Scientist: The target is a response regulator receiver protein from Spirosoma: MRQATNPLIYVVDDDPYHLELVNYIFRRYHAHCKLRCFNDGTDMLFHLTHQLDRQLPNLILLDWNMPVMAGNHVLELLRMDSQWQSIPVVVLSNSEVDKDRARSYHLGGRAFIAKAETLQELIDTIALILELWLA

The starting binder is a nanobody, numbered sequentially along its chain: EVQLVESGGGLVQPGGSLRLSCTTSTSIDSIFKMGWYRQAPGKQRELVASISFTGSTNYADSMKGRFTISRDNARNTVFLEMNNLTTEDTAVYYCNAQLIEDTMEKTDYWGQGTQVTVSS

Folding the sequences together gives this model.
Amino acid sequence: MRQATNPLIYVVDDDPYHLELVNYIFRRYHAHCKLRCFNDGTDMLFHLTHQLDRQLPNLILLDWNMPVMAGNHVLELLRMDSQWQSIPVVVLSNSEVDKDRARSYHLGGRAFIAKAETLQELIDTIALILELWLA
Amino acid sequence: EVQLVESGGGLVQPGGSLRLSCTTSTSIDSIFKMGWYRQAPGKQRELVASISFTGSTNYADSMKGRFTISRDNARNTVFLEMNNLTTEDTAVYYCNAQLIEDTMEKTDYWGQGTQVTVSS
Repeated sequence: MRQATNPLIYVVDDDPYHLELVNYIFRRYHAHCKLRCFNDGTDMLFHLTHQLDRQLPNLILLDWNMPVMAGNHVLELLRMDSQWQSIPVVVLSNSEVDKDRARSYHLGGRAFIAKAETLQELIDTIALILELWLA
Repeated sequence: EVQLVESGGGLVQPGGSLRLSCTTSTSIDSIFKMGWYRQAPGKQRELVASISFTGSTNYADSMKGRFTISRDNARNTVFLEMNNLTTEDTAVYYCNAQLIEDTMEKTDYWGQGTQVTVSS
């Protein structure tokens, strides 16, 4: 069921090729979504702080394993702001360590999902995320 | 499997123009990036221009704004407009398509090439 005309989605991942793949999937299969990609959590937080999109994103896809600002630190900062803590955040991780999953949920993440290893898995994962968390 | 068919090559005088076309066997909407490369005898194949699935274009520095890549998604065709041609542009021009495999790796597909000859 469609809830917004053009939902805004932020994607944060330090791997530029993964961002290209996600962008490709959205353009091909979810063209109604407005996608904003960030290589760094600090760039995304700058966007939120300065309200550059004049709206909050409807969903954030957050890479857990980032070298400059790790995903747990991004979650910590998001939960500190009353406007930002209501934004659903789905965390993507290269490996699912139980400790990391528990920590993600403690910090307010809505889901903790292993990064896809194939293009079809990534397509399916994005579709499921949108169905569950964008509605 | 993607098949690419180039056309529009031929003989042209210096200062002239040509338009190359490349038609694909699959929908351009499903292709990650398309491009034109060229190869002169005894030289390596080099990028001329590319256009991504977003429409973003990239040109080799040596083209100096003389070449324009564009696409027509409805006709599954990519074009290269070449203006102010010189003898240095003489080469076989190849259409290229990059697809993303299920492994998430890019695979390149090539056409057979079309000869462009710039001669007075």

Colleague: All structures and outcomes here are computed predictions, with no measured affinity behind them.

Scientist: What does p.Ile100Leu + p.Met104Leu do? In the binder's CDR3, Ile100 rests against target Leu21, Tyr24 and Leu119, while Met104 nestles among target Leu21, Ala116, Thr118, Leu119 and Leu122, its backbone hydrogen-bonded to Tyr17.

Colleague: Predicted affinity is far lower than for the start, and no reliable pose emerges. Both positions stay hydrophobic, so side-chain shape may matter.

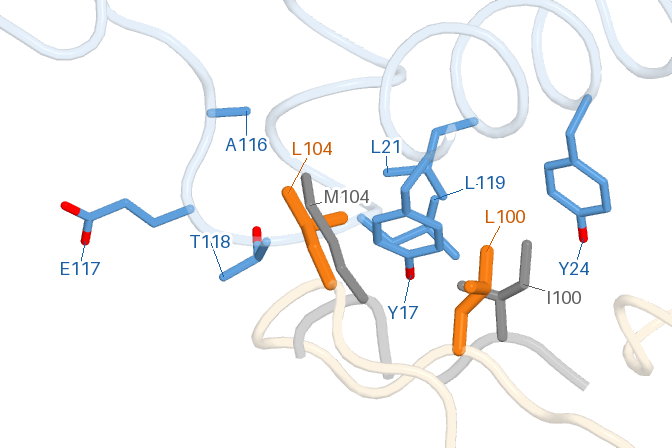
Changes p.Ile100Leu + p.Met104Leu near target Leu21, Tyr24 and Leu119, with old side chains gray, new ones orange and target residues blue. Throughout, dashed lines are the polar contacts of just the one model drawn; the discussion ignores those that don't recur across predictions.

Scientist: And p.Glu101Ala + p.Met104Leu? Binder Glu101, also in CDR3, only grazes target Leu119.

Colleague: This variant is less likely to bind than the start, by the model. Its placement is uncertain, so contacts cannot explain the drop.

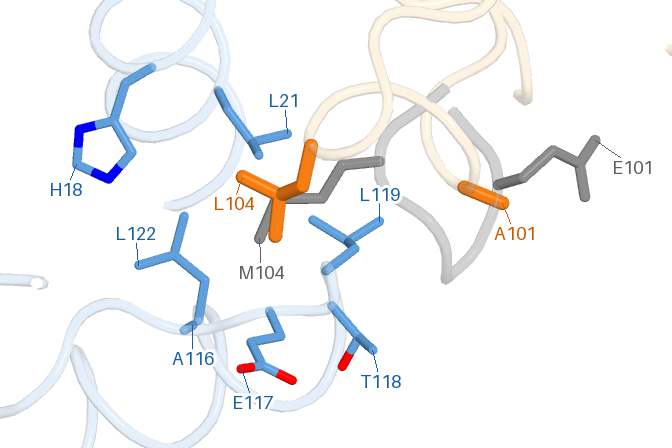
Changes p.Glu101Ala + p.Met104Leu near target Leu21, Leu119 and Leu122.

Scientist: What about p.Ser30Gln + p.Met104Ser? In CDR1, Ser30 hydrogen-bonds through its backbone to target Tyr24.

Colleague: Predicted affinity falls far below that of the start, still the running best. The pose is unresolved, but a small polar serine probably cannot replace methionine among the target's leucines.

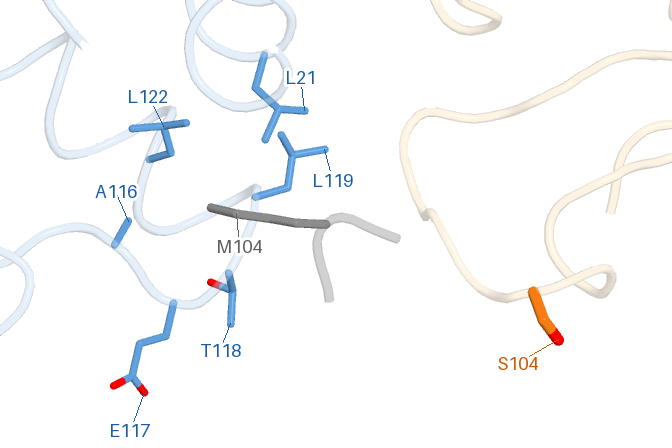
Change p.Met104Ser overlaid on the earlier pose, beside target Leu21, Leu119 and Leu122.

Scientist: Next is p.Thr54Asp + p.Ile100Val + p.Met104Leu. Thr54, in CDR2, lies against target Arg27.

Colleague: Predicted affinity is higher, making this the running best. Asp54 keeps the contact with target Arg27 and plausibly adds charge attraction. Val100 touches target Leu21 and Leu119, while Leu104 keeps the backbone bond and meets target Leu21, Glu117, Thr118 and Leu119. Leu104 also appears in two poorer variants, so its companions seem to matter.

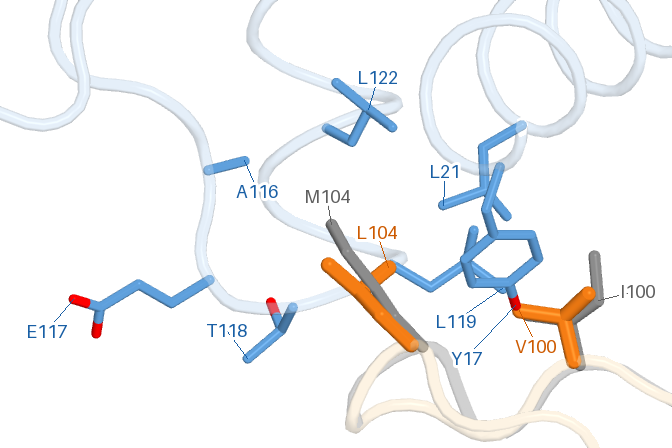
Changes p.Ile100Val + p.Met104Leu near target Tyr17, Leu21 and Leu119.

Scientist: From there, what of p.Lys33Arg + p.Leu104Gln + p.Glu105Ser? Lys33 in CDR1 brushes target Glu20, and Glu105 in CDR3 brushes target Tyr17.

Colleague: By the model, binding is far less likely, with no dependable pose. Polar glutamine among the target's leucines is a reasonable suspect, though it isn't tested alone.

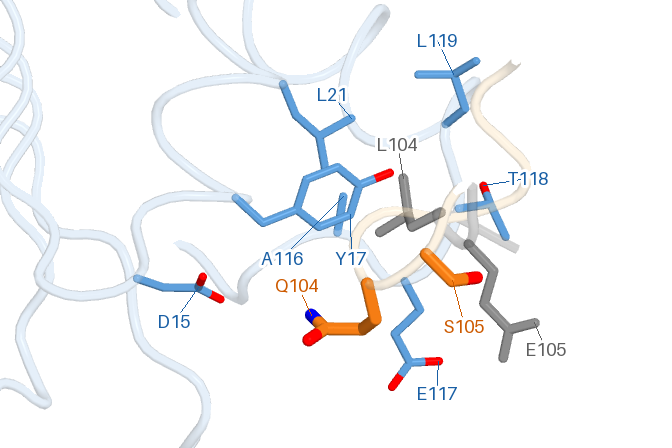
Changes p.Leu104Gln + p.Glu105Ser overlaid on the earlier pose, near target Tyr17, Leu21 and Leu119.

Scientist: How does p.Lys33Tyr + p.Phe53Ile fare? Phe53, in CDR2, leans on target Asn23, Tyr24 and Arg27.

Colleague: It has far lower predicted affinity than the running best and cannot be placed with confidence. Tyrosine removes a positive charge near target Glu20, and branched isoleucine may fit that helix poorly.

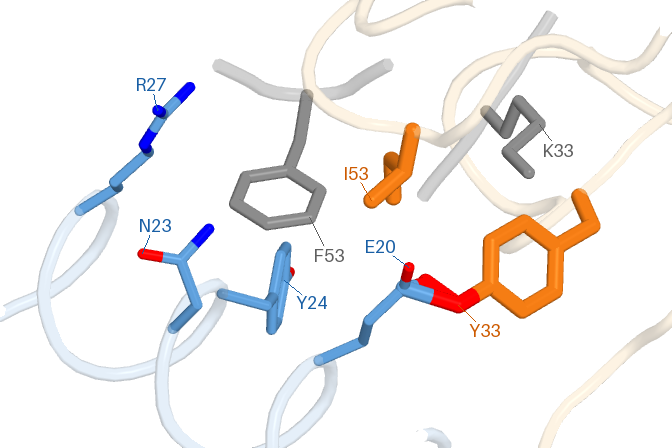
Changes p.Lys33Tyr + p.Phe53Ile beside target Glu20, Asn23, Tyr24 and Arg27.

Scientist: And p.Asp102Phe + p.Thr103Tyr, in CDR3? Asp102 pairs backbone to backbone with target Leu119 and hydrogen-bonds to the backbone of target Gln120. Thr103 scarcely reaches target Glu117.

Colleague: The model makes this variant much less likely to bind. No clear pose results; perhaps two bulky rings disturb the loop's backbone pairing.

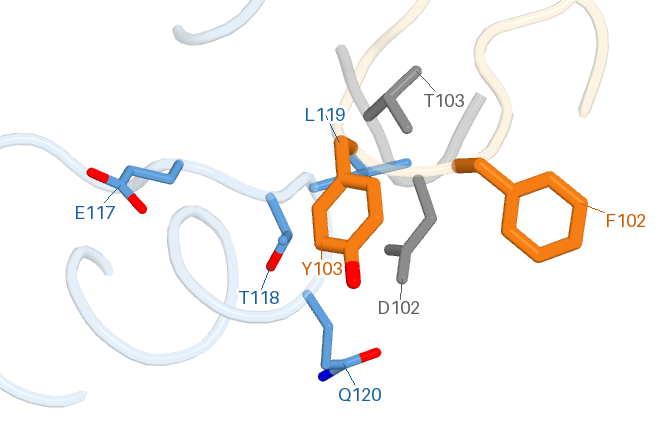
Changes p.Asp102Phe + p.Thr103Tyr overlaid on the earlier pose, beside target Glu117, Leu119 and Gln120.

Scientist: What happens with p.Lys33Arg + p.Lys106Thr? Lys33 hardly meets target Glu20, and Lys106 in CDR3 rests on target Tyr17.

Colleague: Binding is more likely, by the model, and both changes join the running best. Arg33 forms a salt bridge with target Glu20, while Thr106 stays against target Tyr17. The bridge may drive the gain, though neither change is isolated. It also suggests that the earlier Arg33 variant suffers from its other changes.

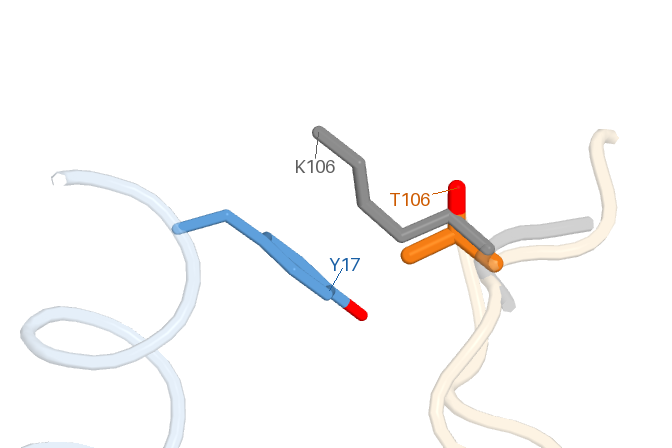
Change p.Lys106Thr beside target Tyr17.

Scientist: Then p.Ser30Ile + p.Ser52Asp? Ser30 has its backbone bond to target Tyr24, and Ser52 in CDR2 lightly touches target Glu20.

Colleague: Predicted affinity is lower. Ile30 keeps the bond and adds contact with target Arg28, but Asp52 puts a negative charge beside target Glu20. Repulsion probably outweighs the extra packing.

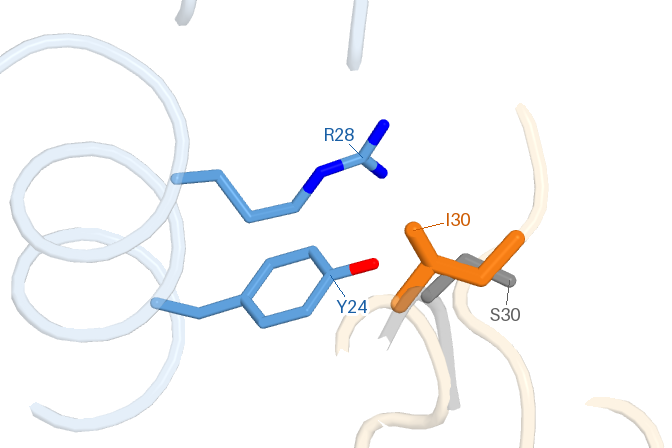
Change p.Ser30Ile beside target Tyr24 and Arg28.

Scientist: Consider p.Phe32Lys + p.Glu101Lys + p.Leu104Met. Phe32 in CDR1 covers target Tyr17, Glu20, Leu21 and Tyr24; the other two sit by target Leu119.

Colleague: That is far less likely to bind, by the model, and lacks a trustworthy pose. Methionine fits at 104 in the start, so suspicion falls on the lysines, especially the one replacing a well-packed ring.

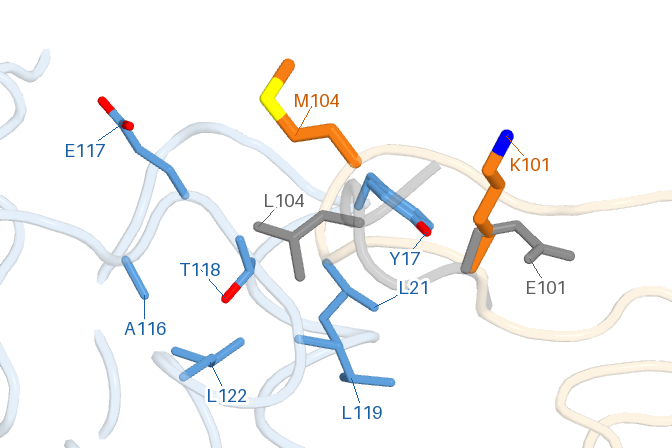
Changes p.Glu101Lys + p.Leu104Met overlaid on the earlier pose, near target Leu21, Leu119 and Leu122.

Scientist: What about p.Phe32Met + p.Asp54Gly, replacing that same ring and the aspartate against target Arg27?

Colleague: Predicted affinity comes out lower. Met32 misses target Leu21, and Gly54 hardly reaches target Arg27. Binder Phe53 gains target Arg28 but loses Asn23, and binder Ser30 loses its bond to target Tyr24. A looser fit along the helix is the likely cost.

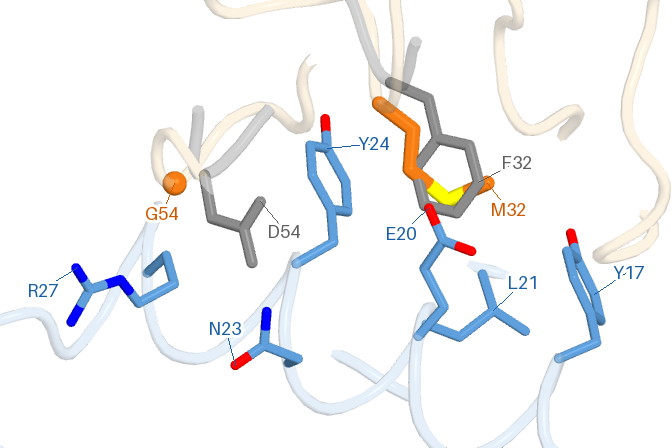
Changes p.Phe32Met + p.Asp54Gly near target Leu21, Tyr24 and Arg27.

Scientist: And p.Phe53Asn + p.Glu101Ala? Phe53 lies across target Asn23, Tyr24 and Arg27, while Glu101 skims target Leu119.

Colleague: With higher predicted affinity, this becomes the running best. Asn53 touches target Tyr24 and hydrogen-bonds to Arg27 through both backbone and side chain; Ala101 remains peripheral. Binder Ser52 and Asp54 gain hydrogen bonds to target Glu20 and Asn23, respectively. This polar network plausibly outweighs the approach of framework Arg71 to the like-charged target Arg27.

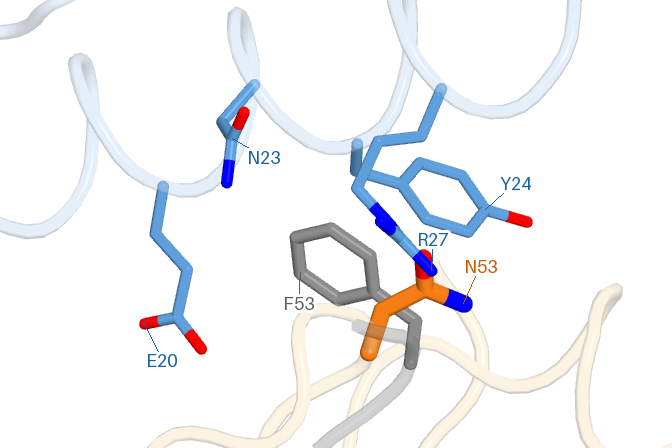
Change p.Phe53Asn beside target Glu20, Asn23, Tyr24 and Arg27.

Scientist: How about p.Phe32Tyr + p.Asp54Glu + p.Thr103Leu? Phe32 sits on the target helix, Asp54 meets target Asn23 and Arg27, and Thr103 grazes target Glu117.

Colleague: Binding becomes much less likely, by the model, and the pose is uncertain. An added hydroxyl or a longer acid might disrupt a close fit, but no single change can be blamed.

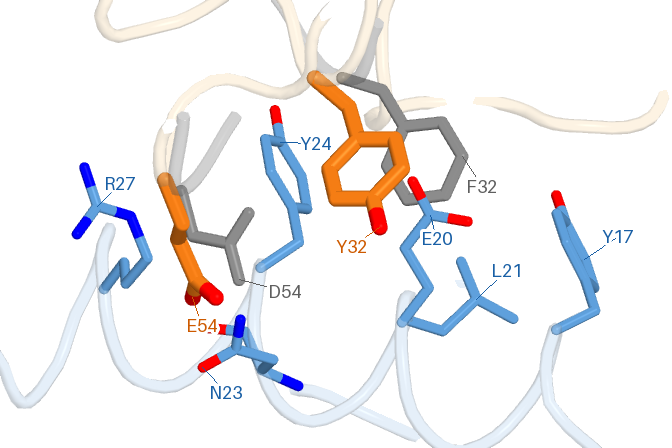
Changes p.Phe32Tyr + p.Asp54Glu overlaid on the earlier pose, near target Leu21, Asn23, Tyr24 and Arg27.

Scientist: What does p.Asn53Tyr + p.Leu104Phe give? Asn53 bonds to target Arg27, and Leu104 sits among target Leu21, Leu119 and Leu122.

Colleague: Far lower predicted affinity. Tyr53 hydrogen-bonds to target Asn23 and the Glu20 backbone, Phe104 adds target Ala116, and binder Asp102 gains contacts from target Thr118 to Gln120. However, the hydrogen bonds to target Arg27 vanish, as do those from binder Ser52 and Asp54, and binder Phe32 leaves target Leu21. The larger rings seem to make their contacts at the expense of more useful ones.

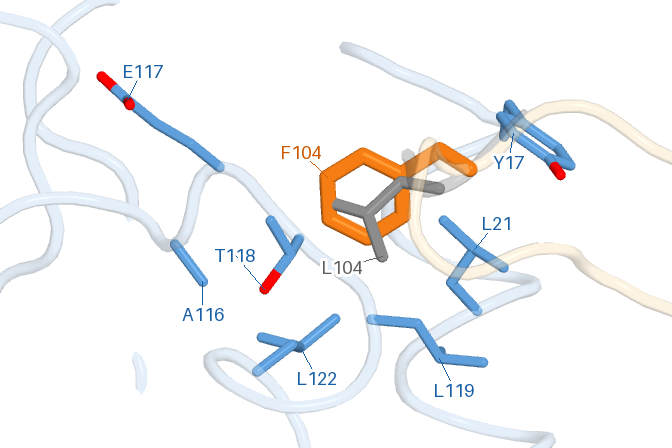
Change p.Leu104Phe among target Leu21, Ala116, Leu119 and Leu122.

Scientist: And p.Phe32Ile + p.Asn53Trp? Both old residues touch target Tyr24, with Asn53 also bonded to target Arg27.

Colleague: The model rates it far less likely to bind and finds no convincing pose. Isoleucine may cover the helix poorly, and tryptophan probably cannot reproduce asparagine's hydrogen bonding.

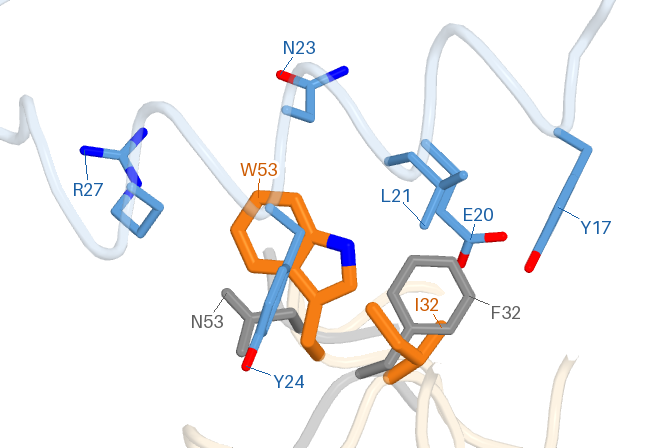
Changes p.Phe32Ile + p.Asn53Trp near target Tyr17, Leu21, Tyr24 and Arg27.

Scientist: Which design is best overall?

Colleague: The one carrying p.Lys33Arg + p.Phe53Asn + p.Thr54Asp + p.Ile100Val + p.Glu101Ala + p.Met104Leu + p.Lys106Thr. Its predicted affinity is far higher than the start's, and its interface is modelled with confidence.

Its sequence is: EVQLVESGGGLVQPGGSLRLSCTTSTSIDSIFRMGWYRQAPGKQRELVASISNDGSTNYADSMKGRFTISRDNARNTVFLEMNNLTTEDTAVYYCNAQLVADTLETTDYWGQGTQVTVSS

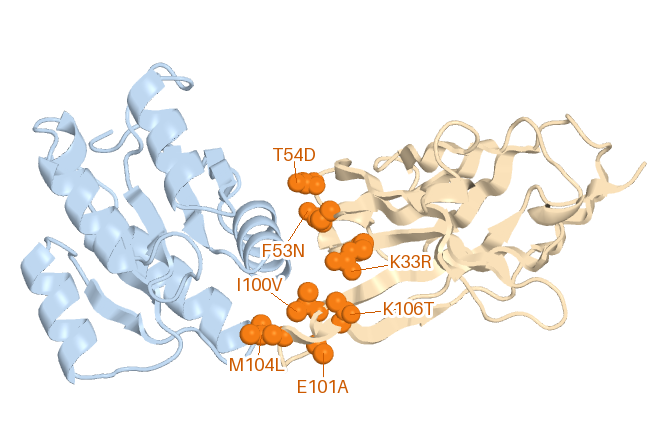
The final complex, with the target pale blue, the binder pale orange and side chains differing from the start as orange spheres.

Scientist: So what does this target want from a binder?

Colleague: The predictions favor hydrophobic packing beside a polar network. Binder Phe32 covers target Tyr17, Leu21 and Tyr24, aliphatic Val100 and Leu104 meet target Leu21 and Leu119, and Thr106 rests on target Tyr17. The backbones of binder Ser30, Asp102 and Leu104 bond to target Tyr24, Leu119 and Tyr17, respectively. On the polar side, target Glu20 suits a positive Arg33 and a neutral Ser52, while target Asn23 and Arg27 suit the compact hydrogen-bonding pair Asn53 and Asp54.

Because the changes come in groups, individual preferences remain inferences. Still, the predictions favor keeping binder Phe32 and avoiding an acid at 52, polar side chains at 104, and bulky rings from 102 to 104.